# Designing a minibinder for an FHA domain-containing protein

The target is an FHA domain-containing protein from a Planctomycetaceae bacterium.

Target sequence: MIAKLVPQSREDLPTEFVLEKLPMTLGRCESATICLNDRWVSRLHCEIDLIDGSLIVRDLGSKHGTILNGTHTKQAQLMPGDRLSVGMVTFEVVLTGSAGNANDDSQELRKRHPR

Starting binder sequence: SQRDLNRIIKLFMEIGDTLDREARTGEQRRTTEEISDRQYALGKKAKAFLETGRGAGEIERDAEALAAAMLAASPLVAGKVDRVRAAFEALLAN

Backbone model:
């Protein structure tokens, strides 16, 4: 199982961020695991961790909040196809690998398109 | 289009950087922060518009009010504010 964050329509960012060595932080500062050049991202904005086999995002007291599927969240499980917004950056959550061979969500990387 | 939104976001960041560099007083810093918050809120509405096609009137009104506020905070951003207006016109034309 490989978990990824795929930025939506951001040419200035890598095509994907692999979530391998968890926990990982998202933030504006260079000490964040995923550093985002976005004025509306807090220095340390949120953290993604693997807890009991589940991907968990946790807001770290960010100014503008961590947004999951359009809703502010303090802590939530990330599922394939979820839309995670941090500042003005939106990510799609993608899970691939052995479980993904029978999973419609395995198409996420090729089906990233405008709504 | 998404390209128009990306242009708006980039211009908002550039305007914010200029206002940050020019702020000399606590009041000016508070004004810059309020503008930053309004930029964020409007950016989120613009993103939702690309997905739903809804809210063009509110976005248009908010964009004009924000443009006035940015110009009032500094004449140095006038050119960038004009480009923000053009980018919003292009965004909403879709």
């Amino acid at each position: 199982m490989i978990a990824k964050l795929v930025p939506q329509s951001r040419e200035d960012l890598p095509t994907e961020f692999v979530l391998e060595k968890l926990p990982m932080t998202l933030g504006r500062c260079e000490s964040a695991t995923i550093c985002l050049n976005d004025r509306w991202v807090s220095r340390l904005h949120c953290e993604i961790d693997l807890i009991d086999g589940s991907l968990i995002v946790r807001d770290l007291g960010s100014k503008h909040g961590t947004i999951l599927n359009g809703t502010h969240t303090k802590q939530a499980q990330l599922m394939p196809g979820d839309r995670l917004s941090v500042g003005m950056v939106t990510f799609e959550v993608v899970l691939t690998g052995s479980a993904g061979n029978a999973n419609d969500d395995s198409q996420e990387l090729r089906k990233r398109h405008p709504r | 289009s998404q390209r128009d939104l990306n242009r708006i976001i980039k211009l908002f960041m550039e305007i914010g950087d200029t206002l940050d560099r020019e702020a000399r007083t606590g009041e000016q810093r508070r004004t810059t922060e309020e503008i930053s918050d309004r930029q964020y809120a409007l950016g989120k509405k613009a993103k939702a518009f690309l997905e739903t096609g809804r809210g063009a009137g509110e976005i248009e009104r908010d964009a004009e009010a924000l443009a006035a506020a940015m110009l009032a905070a500094s004449p140095l951003v006038a050119g960038k504010v004009d480009r923000v207006r053009a980018a919003f016109e292009a965004l909403l034309a879709n």

Every structure and binding effect described here is a computational prediction, not a measurement.

## Met13→Trp/Tyr40→Trp

Is Met13→Trp/Tyr40→Trp predicted to enhance, reduce or preserve affinity relative to the parent, the best design so far?

Prediction: Reduce it, sharply. In the binder's first helix, Met13 lies against target Arg39 and Trp40, and its replacement keeps only the Trp40 contact. In the second helix, the new tryptophan retains Tyr40's contacts with target Trp40, His64, Gly87 and Met88 and adds a hydrogen bond to His64. The larger rings may fit poorly, but neither can be blamed individually.

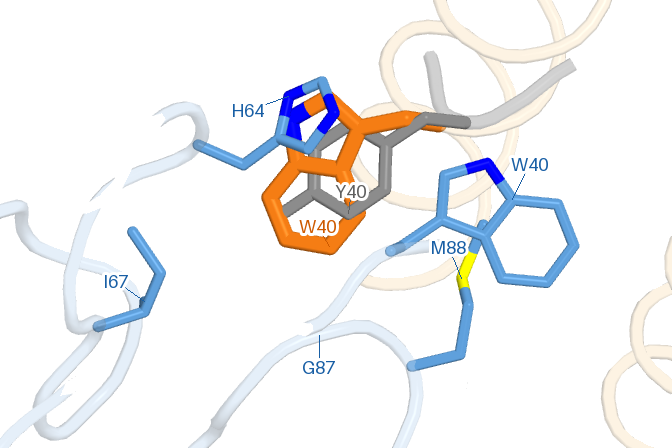
Tyr40→Trp near target Trp40, His64, Ile67, Gly87 and Met88, with the old side chain gray, the new one orange and the target's residues blue. Throughout, dashed lines are the polar contacts of just the one model drawn; the text counts only contacts that most of the models share.

## Ile9→Gly

What is the modelled effect of Ile9→Gly on binding?

Prediction: Negative. Ile9, in the binder's first helix, rests on target Met88, whereas glycine only grazes Met88 and Trp40. Binder Lys44 gains a hydrogen bond to target His72, but that apparently cannot offset lost hydrophobic packing and a more flexible helix.

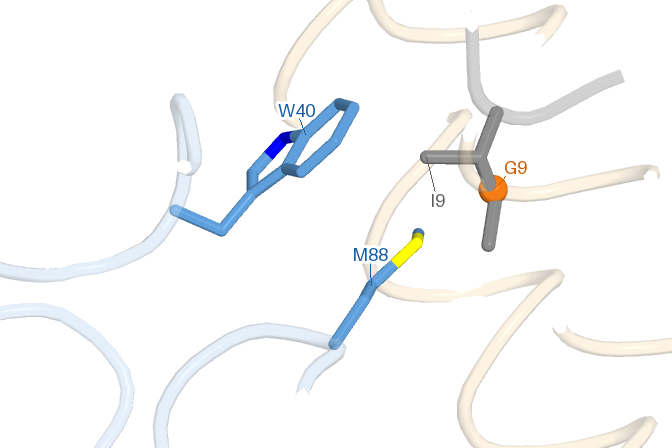
Ile9→Gly beside target Trp40 and Met88.

## Tyr40→Lys

Is the Tyr40→Lys mutant expected to bind worse than the parent?

Prediction: Yes, much worse. The binder's tyrosine ring sits against target Trp40, His64, Gly87 and Met88, and with lysine there is no reliable bound structure. A flexible, charged chain is probably a poor cover for this largely nonpolar patch.

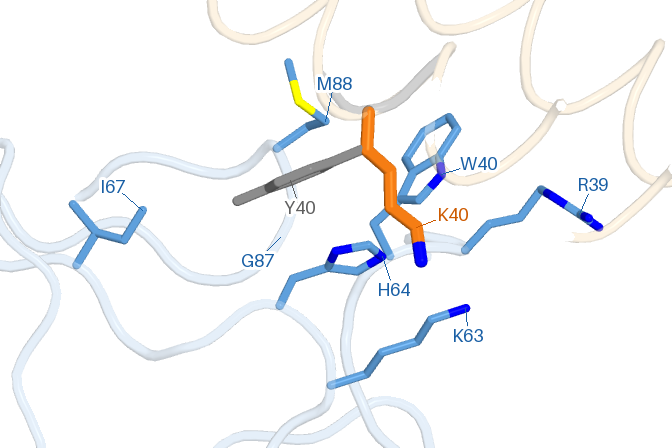
Tyr40→Lys overlaid on the parent's pose, with target Trp40, His64, Gly87, Met88 and their neighbors.

## Asn6→Phe

Does Asn6→Phe count as a gain, a loss or neutral for predicted binding?

Prediction: A gain. Asn6, early in the binder's first helix, hydrogen-bonds to the backbone of target Ser9. Phenylalanine gives that up and lies along target Arg10, Glu11 and Asp12. Even a charged loop offers backbone and side-chain carbons to pack against, and this broader contact seems worth more than the bond. The mutant becomes the parent.

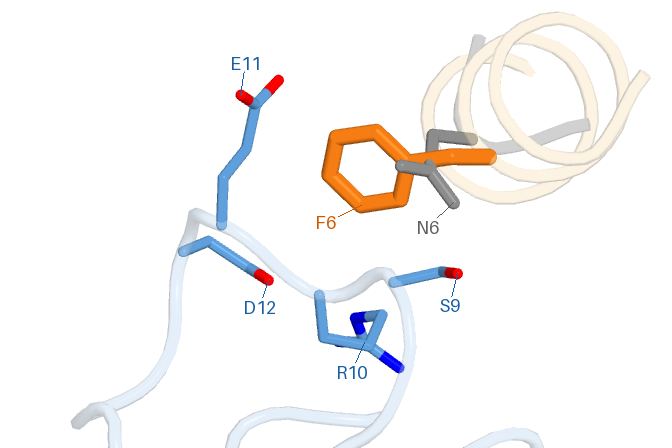
Asn6→Phe alongside target Ser9, Arg10, Glu11 and Asp12.

## Phe6→Ile

Up, down or flat: where does computed binding go after Phe6→Ile?

Prediction: Down. The binder's contacts with target Arg10, Glu11 and Asp12 give way to one with Ser9. Hydrophobicity alone appears insufficient, with the ring's reach and flat face the likely advantage. Phe6 stays.

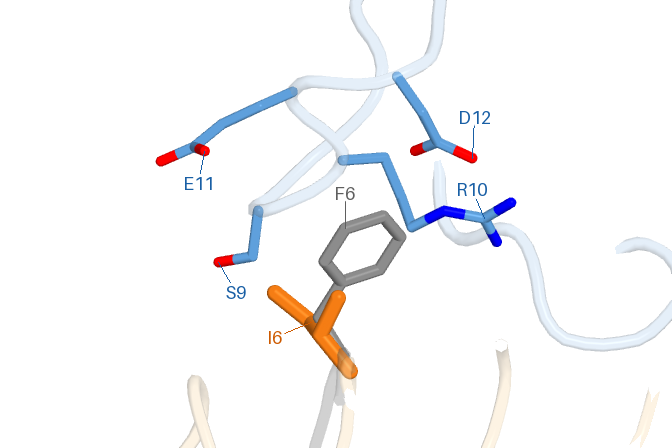
Phe6→Ile beside the target loop from Ser9 to Asp12.

## Asp20→Gln/Gly43→Ile

How would you classify the predicted affinity of Asp20→Gln/Gly43→Ile: enhanced, reduced or unchanged?

Prediction: Greatly reduced. In the binder's first helix, Asp20's salt bridge to target Arg39 becomes a hydrogen bond. In the second, Gly43 hardly reaches target Met88, while isoleucine presses on both Met88 and Trp40.

Nearby, binder Tyr40 loses target Gly87 and gains a hydrogen bond to the His64 backbone, and binder Lys47 loses its hydrogen bond to target Thr90. The missing charge, crowding at position 43, or both could be responsible.

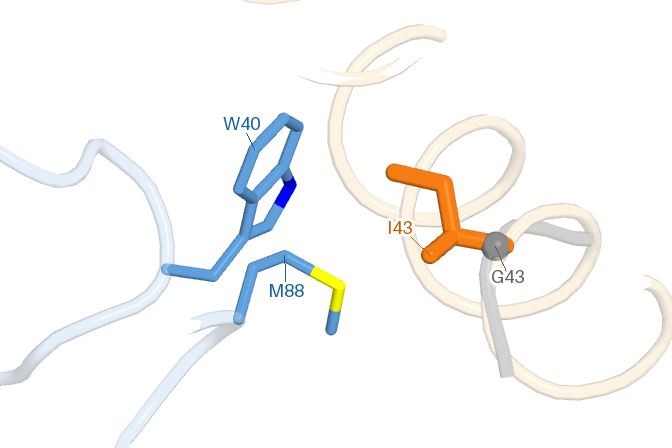
Gly43→Ile next to target Trp40 and Met88.

## Phe12→Leu/Glu33→Trp

What effect is Phe12→Leu/Glu33→Trp expected to have on binding?

Prediction: Negative. Phe12, in the binder's first helix, packs against target Trp40, which leucine scarcely reaches. Glu33, in the second, forms a salt bridge with target Lys63, while tryptophan finds no lasting partner. An aromatic contact and a charge pair fade together, so their shares of the loss are unknown.

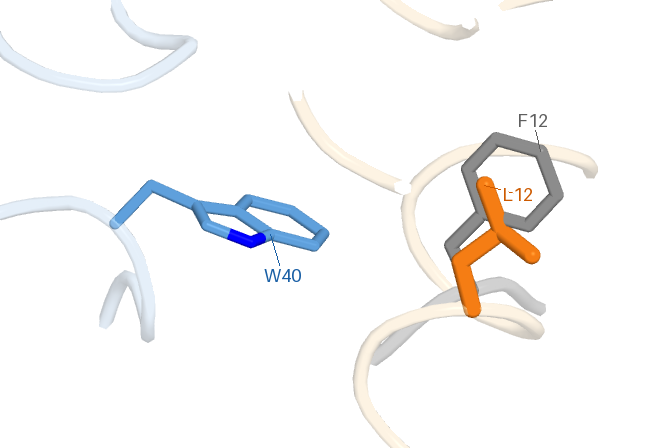
Phe12→Leu beside target Trp40.

## Asp20→Val

Does Asp20→Val leave modelled binding weaker than the parent's?

Prediction: Yes, far weaker. Valine only brushes target Arg39, where the binder's aspartate makes a salt bridge. Because this substitution comes alone, it is good evidence that Asp20 matters, probably by pairing with the arginine's positive charge.

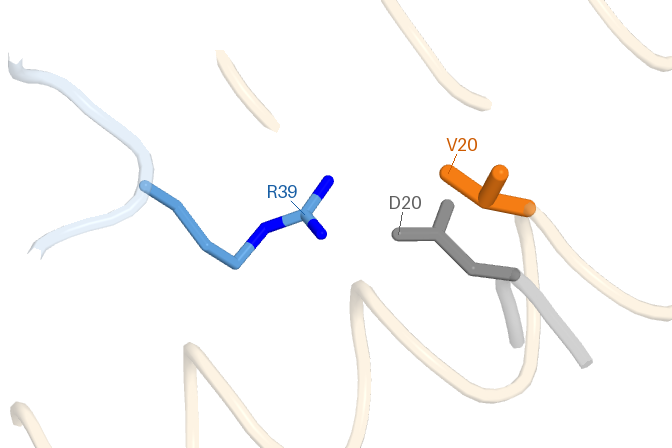
Asp20→Val facing target Arg39.

## Gln39→Leu

Gain, loss or neutral: which label fits predicted binding for Gln39→Leu?

Prediction: A large loss. Gln39, in the binder's second helix, lies against target Trp40, and the leucine mutant yields no dependable complex. Leucine might seem a natural neighbor for tryptophan, and the contacts do not explain the result. Glutamine's slimmer shape or polar tip may matter.

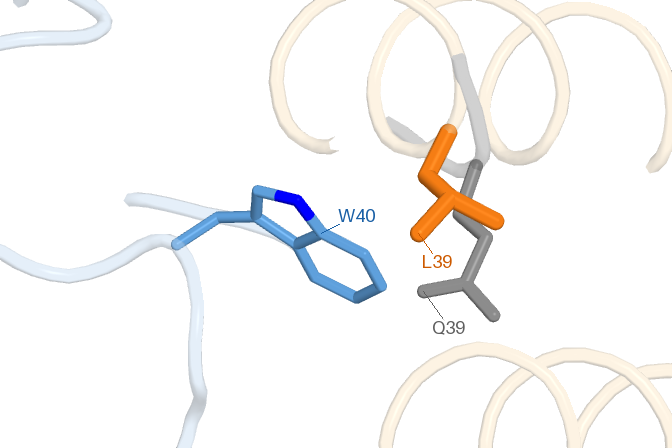
Gln39→Leu with target Trp40.

## Met13→Gln

Is computed binding up, down or flat with Met13→Gln?

Prediction: Up. Binder Met13 leans on target Arg39 and Trp40. Glutamine instead packs against Asp38 and Arg39 and hydrogen-bonds to the Arg39 backbone. It is about as long as methionine, but its amide can satisfy a polar group on the loop, which plausibly explains the benefit. This mutant is the new parent.

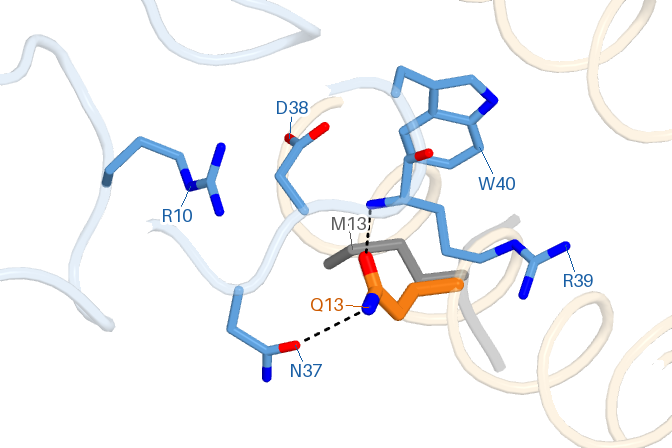
Met13→Gln among target Arg10, Asn37, Asp38, Arg39 and Trp40.

## Tyr40→Arg

Should Tyr40→Arg be classed as affinity-enhancing, affinity-reducing or neutral in the predictions?

Prediction: Strongly affinity-reducing. As with lysine, no trustworthy bound arrangement emerges. Arginine has a flat tip, but it is charged and apparently cannot replace the binder's ring against target Trp40, His64, Gly87 and Met88.

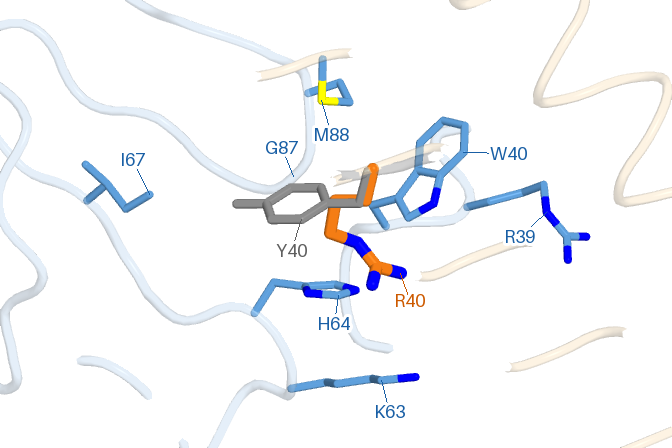
Tyr40→Arg superimposed on the parent's pose, near target Trp40, Lys63, His64, Gly87 and Met88.

## Tyr40→His/Lys47→His

How does Tyr40→His/Lys47→His affect predicted binding?

Prediction: Very negatively. Histidine at binder position 40 keeps target Trp40, His64 and Gly87 but loses Met88. Farther along the second helix, His47 touches target Thr90 without the hydrogen bond that Lys47 makes. Binder Gln13 also trades its bond to the target Arg39 backbone for contact with Trp40. The smaller, more polar ring at 40 may cover its patch poorly, though the two substitutions cannot be separated.

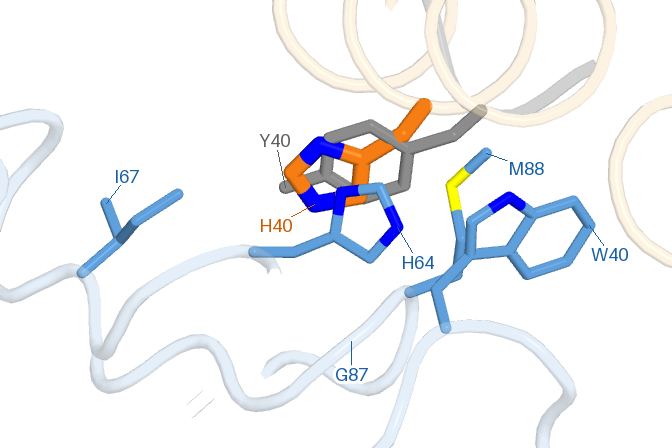
Tyr40→His near target Trp40, His64, Ile67, Gly87 and Met88.

## Asp17→Val/Glu33→Lys

Is Asp17→Val/Glu33→Lys predicted to be a poorer binder than the parent?

Prediction: Yes, by a wide margin. Asp17, in the binder's first helix, pairs with target Arg39, and binder Glu33 with target Lys63. The mutant has no convincing docked structure. It removes both acids and may put one lysine opposite another, so lost attraction and new repulsion are both plausible causes.

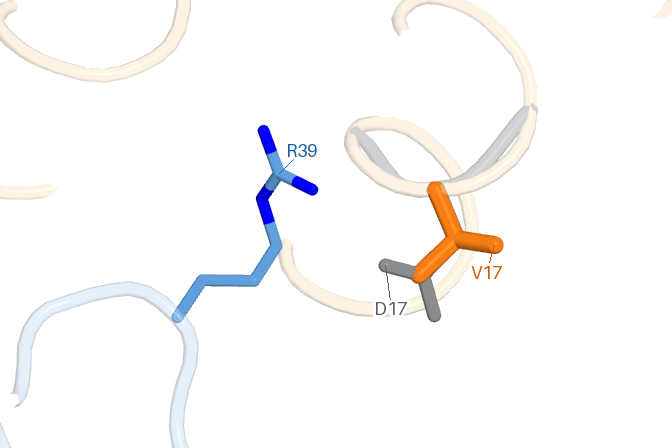
Asp17→Val placed on the parent's pose beside target Arg39.

## Arg54→Lys

In terms of modelled binding, is Arg54→Lys a gain, a loss or neutral?

Prediction: Neutral. Position 54 lies in a binder loop, where neither side chain makes sustained contact with the target. The charge is also preserved, so little change makes sense. The parent keeps Arg54.

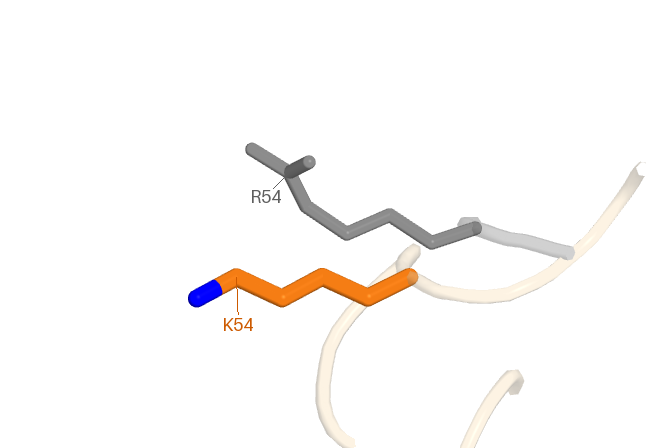
Arg54→Lys, with no target residue near enough to show.

## Tyr40→Phe

After Tyr40→Phe, is expected binding up, down or flat?

Prediction: Essentially flat. Like the binder's tyrosine, phenylalanine meets target Trp40, His64, Gly87 and Met88. This suggests that the six-membered ring does the work and the hydroxyl is dispensable. With no clear improvement, Tyr40 remains.

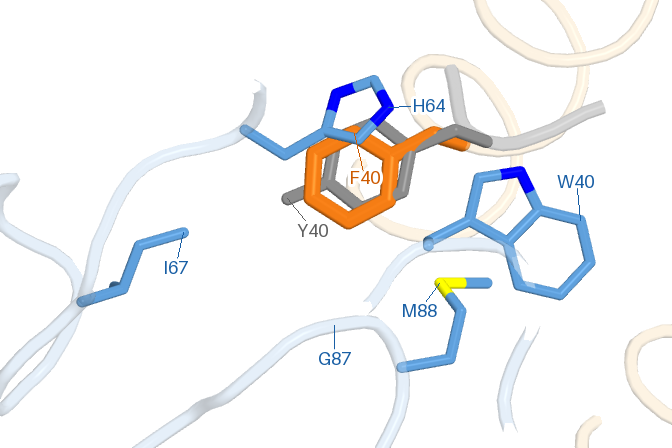
Tyr40→Phe among target Trp40, His64, Ile67, Gly87 and Met88.

## Lys10→Tyr/Asp20→Asn

Does Lys10→Tyr/Asp20→Asn enhance, reduce or maintain computed affinity?

Prediction: It reduces it greatly. In the parent's first helix, Lys10 forms a salt bridge with target Asp12, and Asp20 with target Arg39. With both charges gone, the mutant settles into no reliable pose. That fits the earlier losses when Asp20 is replaced, but leaves Lys10's own contribution open.

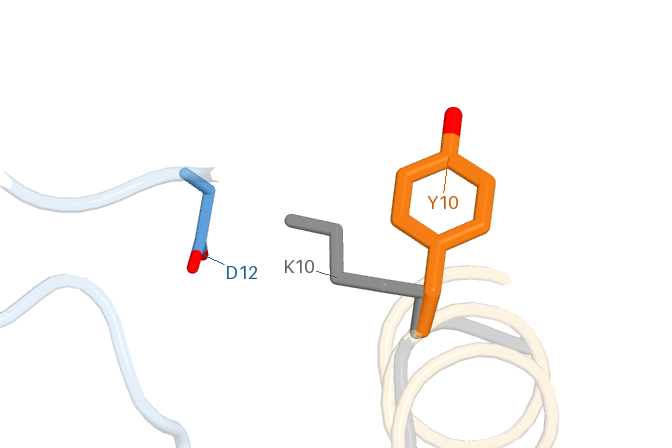
Lys10→Tyr laid over the parent's pose near target Asp12.

## Gln13→Leu

Positive, negative or neutral: what is the predicted effect of Gln13→Leu on binding?

Prediction: Strongly negative. Leucine packs against target Arg39 and Trp40, much as methionine does, but loses glutamine's contact with Asp38 and its hydrogen bond to the Arg39 backbone. A new hydrogen bond from binder Ser36 to target Arg39 does not compensate. The position seems to prefer an unbranched chain with a polar end.

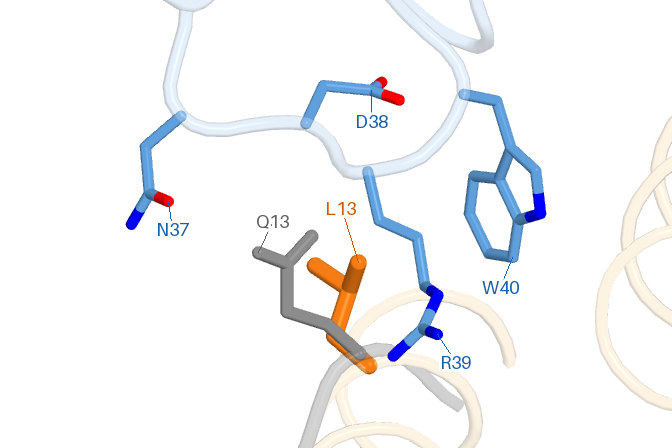
Gln13→Leu beside target Asn37, Asp38, Arg39 and Trp40.

## Thr32→Ile/Lys47→Glu

Is Thr32→Ile/Lys47→Glu expected to bind less well than the parent?

Prediction: No, it binds better. Both positions lie in the binder's second helix. Residue 32 only skims target Arg39 before and after, and Glu47 hydrogen-bonds to target Thr90 just as Lys47 does. Binder Lys44 gains packing against target Met88.

These small shifts do not clearly explain the improvement. Lys47 lies near target Arg83 in the starting design, so reversing its charge might help, while isoleucine might steady the helix. Neither is tested alone, and both are kept.

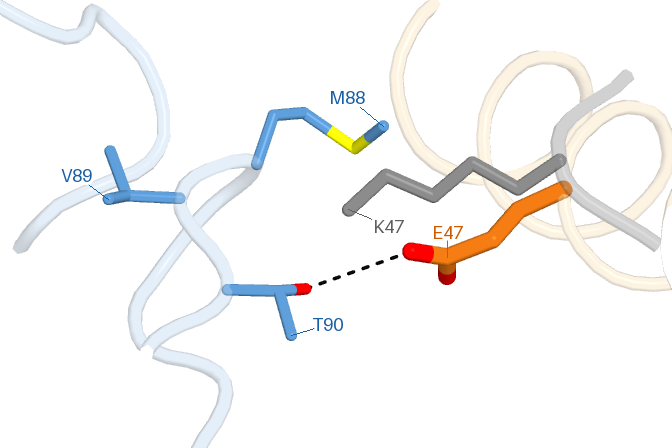
Lys47→Glu near target Met88, Val89 and Thr90.

## The best design

The best design carries Asn6→Phe/Met13→Gln/Thr32→Ile/Lys47→Glu. It is predicted to bind far better than the starting design, with a confidently modelled interface.

Final binder sequence: SQRDLFRIIKLFQEIGDTLDREARTGEQRRTIEEISDRQYALGKKAEAFLETGRGAGEIERDAEALAAAMLAASPLVAGKVDRVRAAFEALLAN

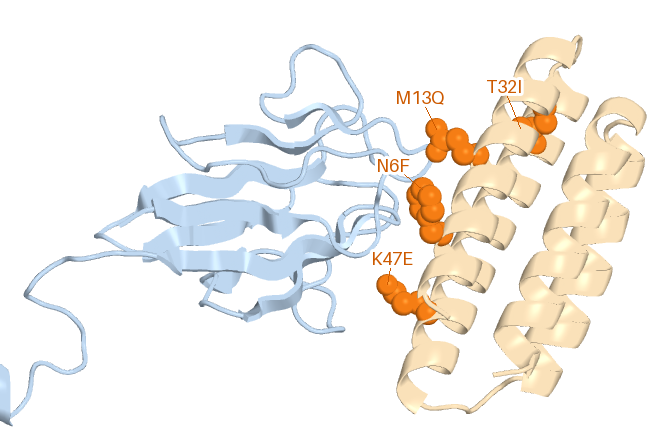
The whole final complex, with the target pale blue, the binder pale orange and side chains that differ from the start as orange spheres.

## What this target wants from a binder

The predictions favor a binder built around target Arg39 and Trp40. Binder Asp17 and Asp20 form salt bridges with the arginine, with the stronger evidence for needing an acid at 20. Glutamine is favored at binder position 13, where in the final model it hydrogen-bonds to target Asn37 and the Arg39 backbone. Binder Phe12, Ser36, Gln39 and Tyr40 surround the tryptophan.

Binder position 40, which also meets target His64, Gly87 and Met88, does best with tyrosine or phenylalanine. Position 9 benefits from a hydrophobic side chain against target Met88, and position 6 from an aromatic ring along the target loop from Arg10 to Asp12. The best design also has binder Glu33 and Asp37 paired with target Lys63, and Glu47 bonded to target Thr90, though none is tested in isolation.

On the binder, the predictions argue against lysine or arginine at 40, leucine at 13 or 39, glycine at 9, isoleucine in place of Phe6, and losing the charge at 20. Extra bulk at 13, 40 or 43 deserves caution, although it is only tried in double mutants.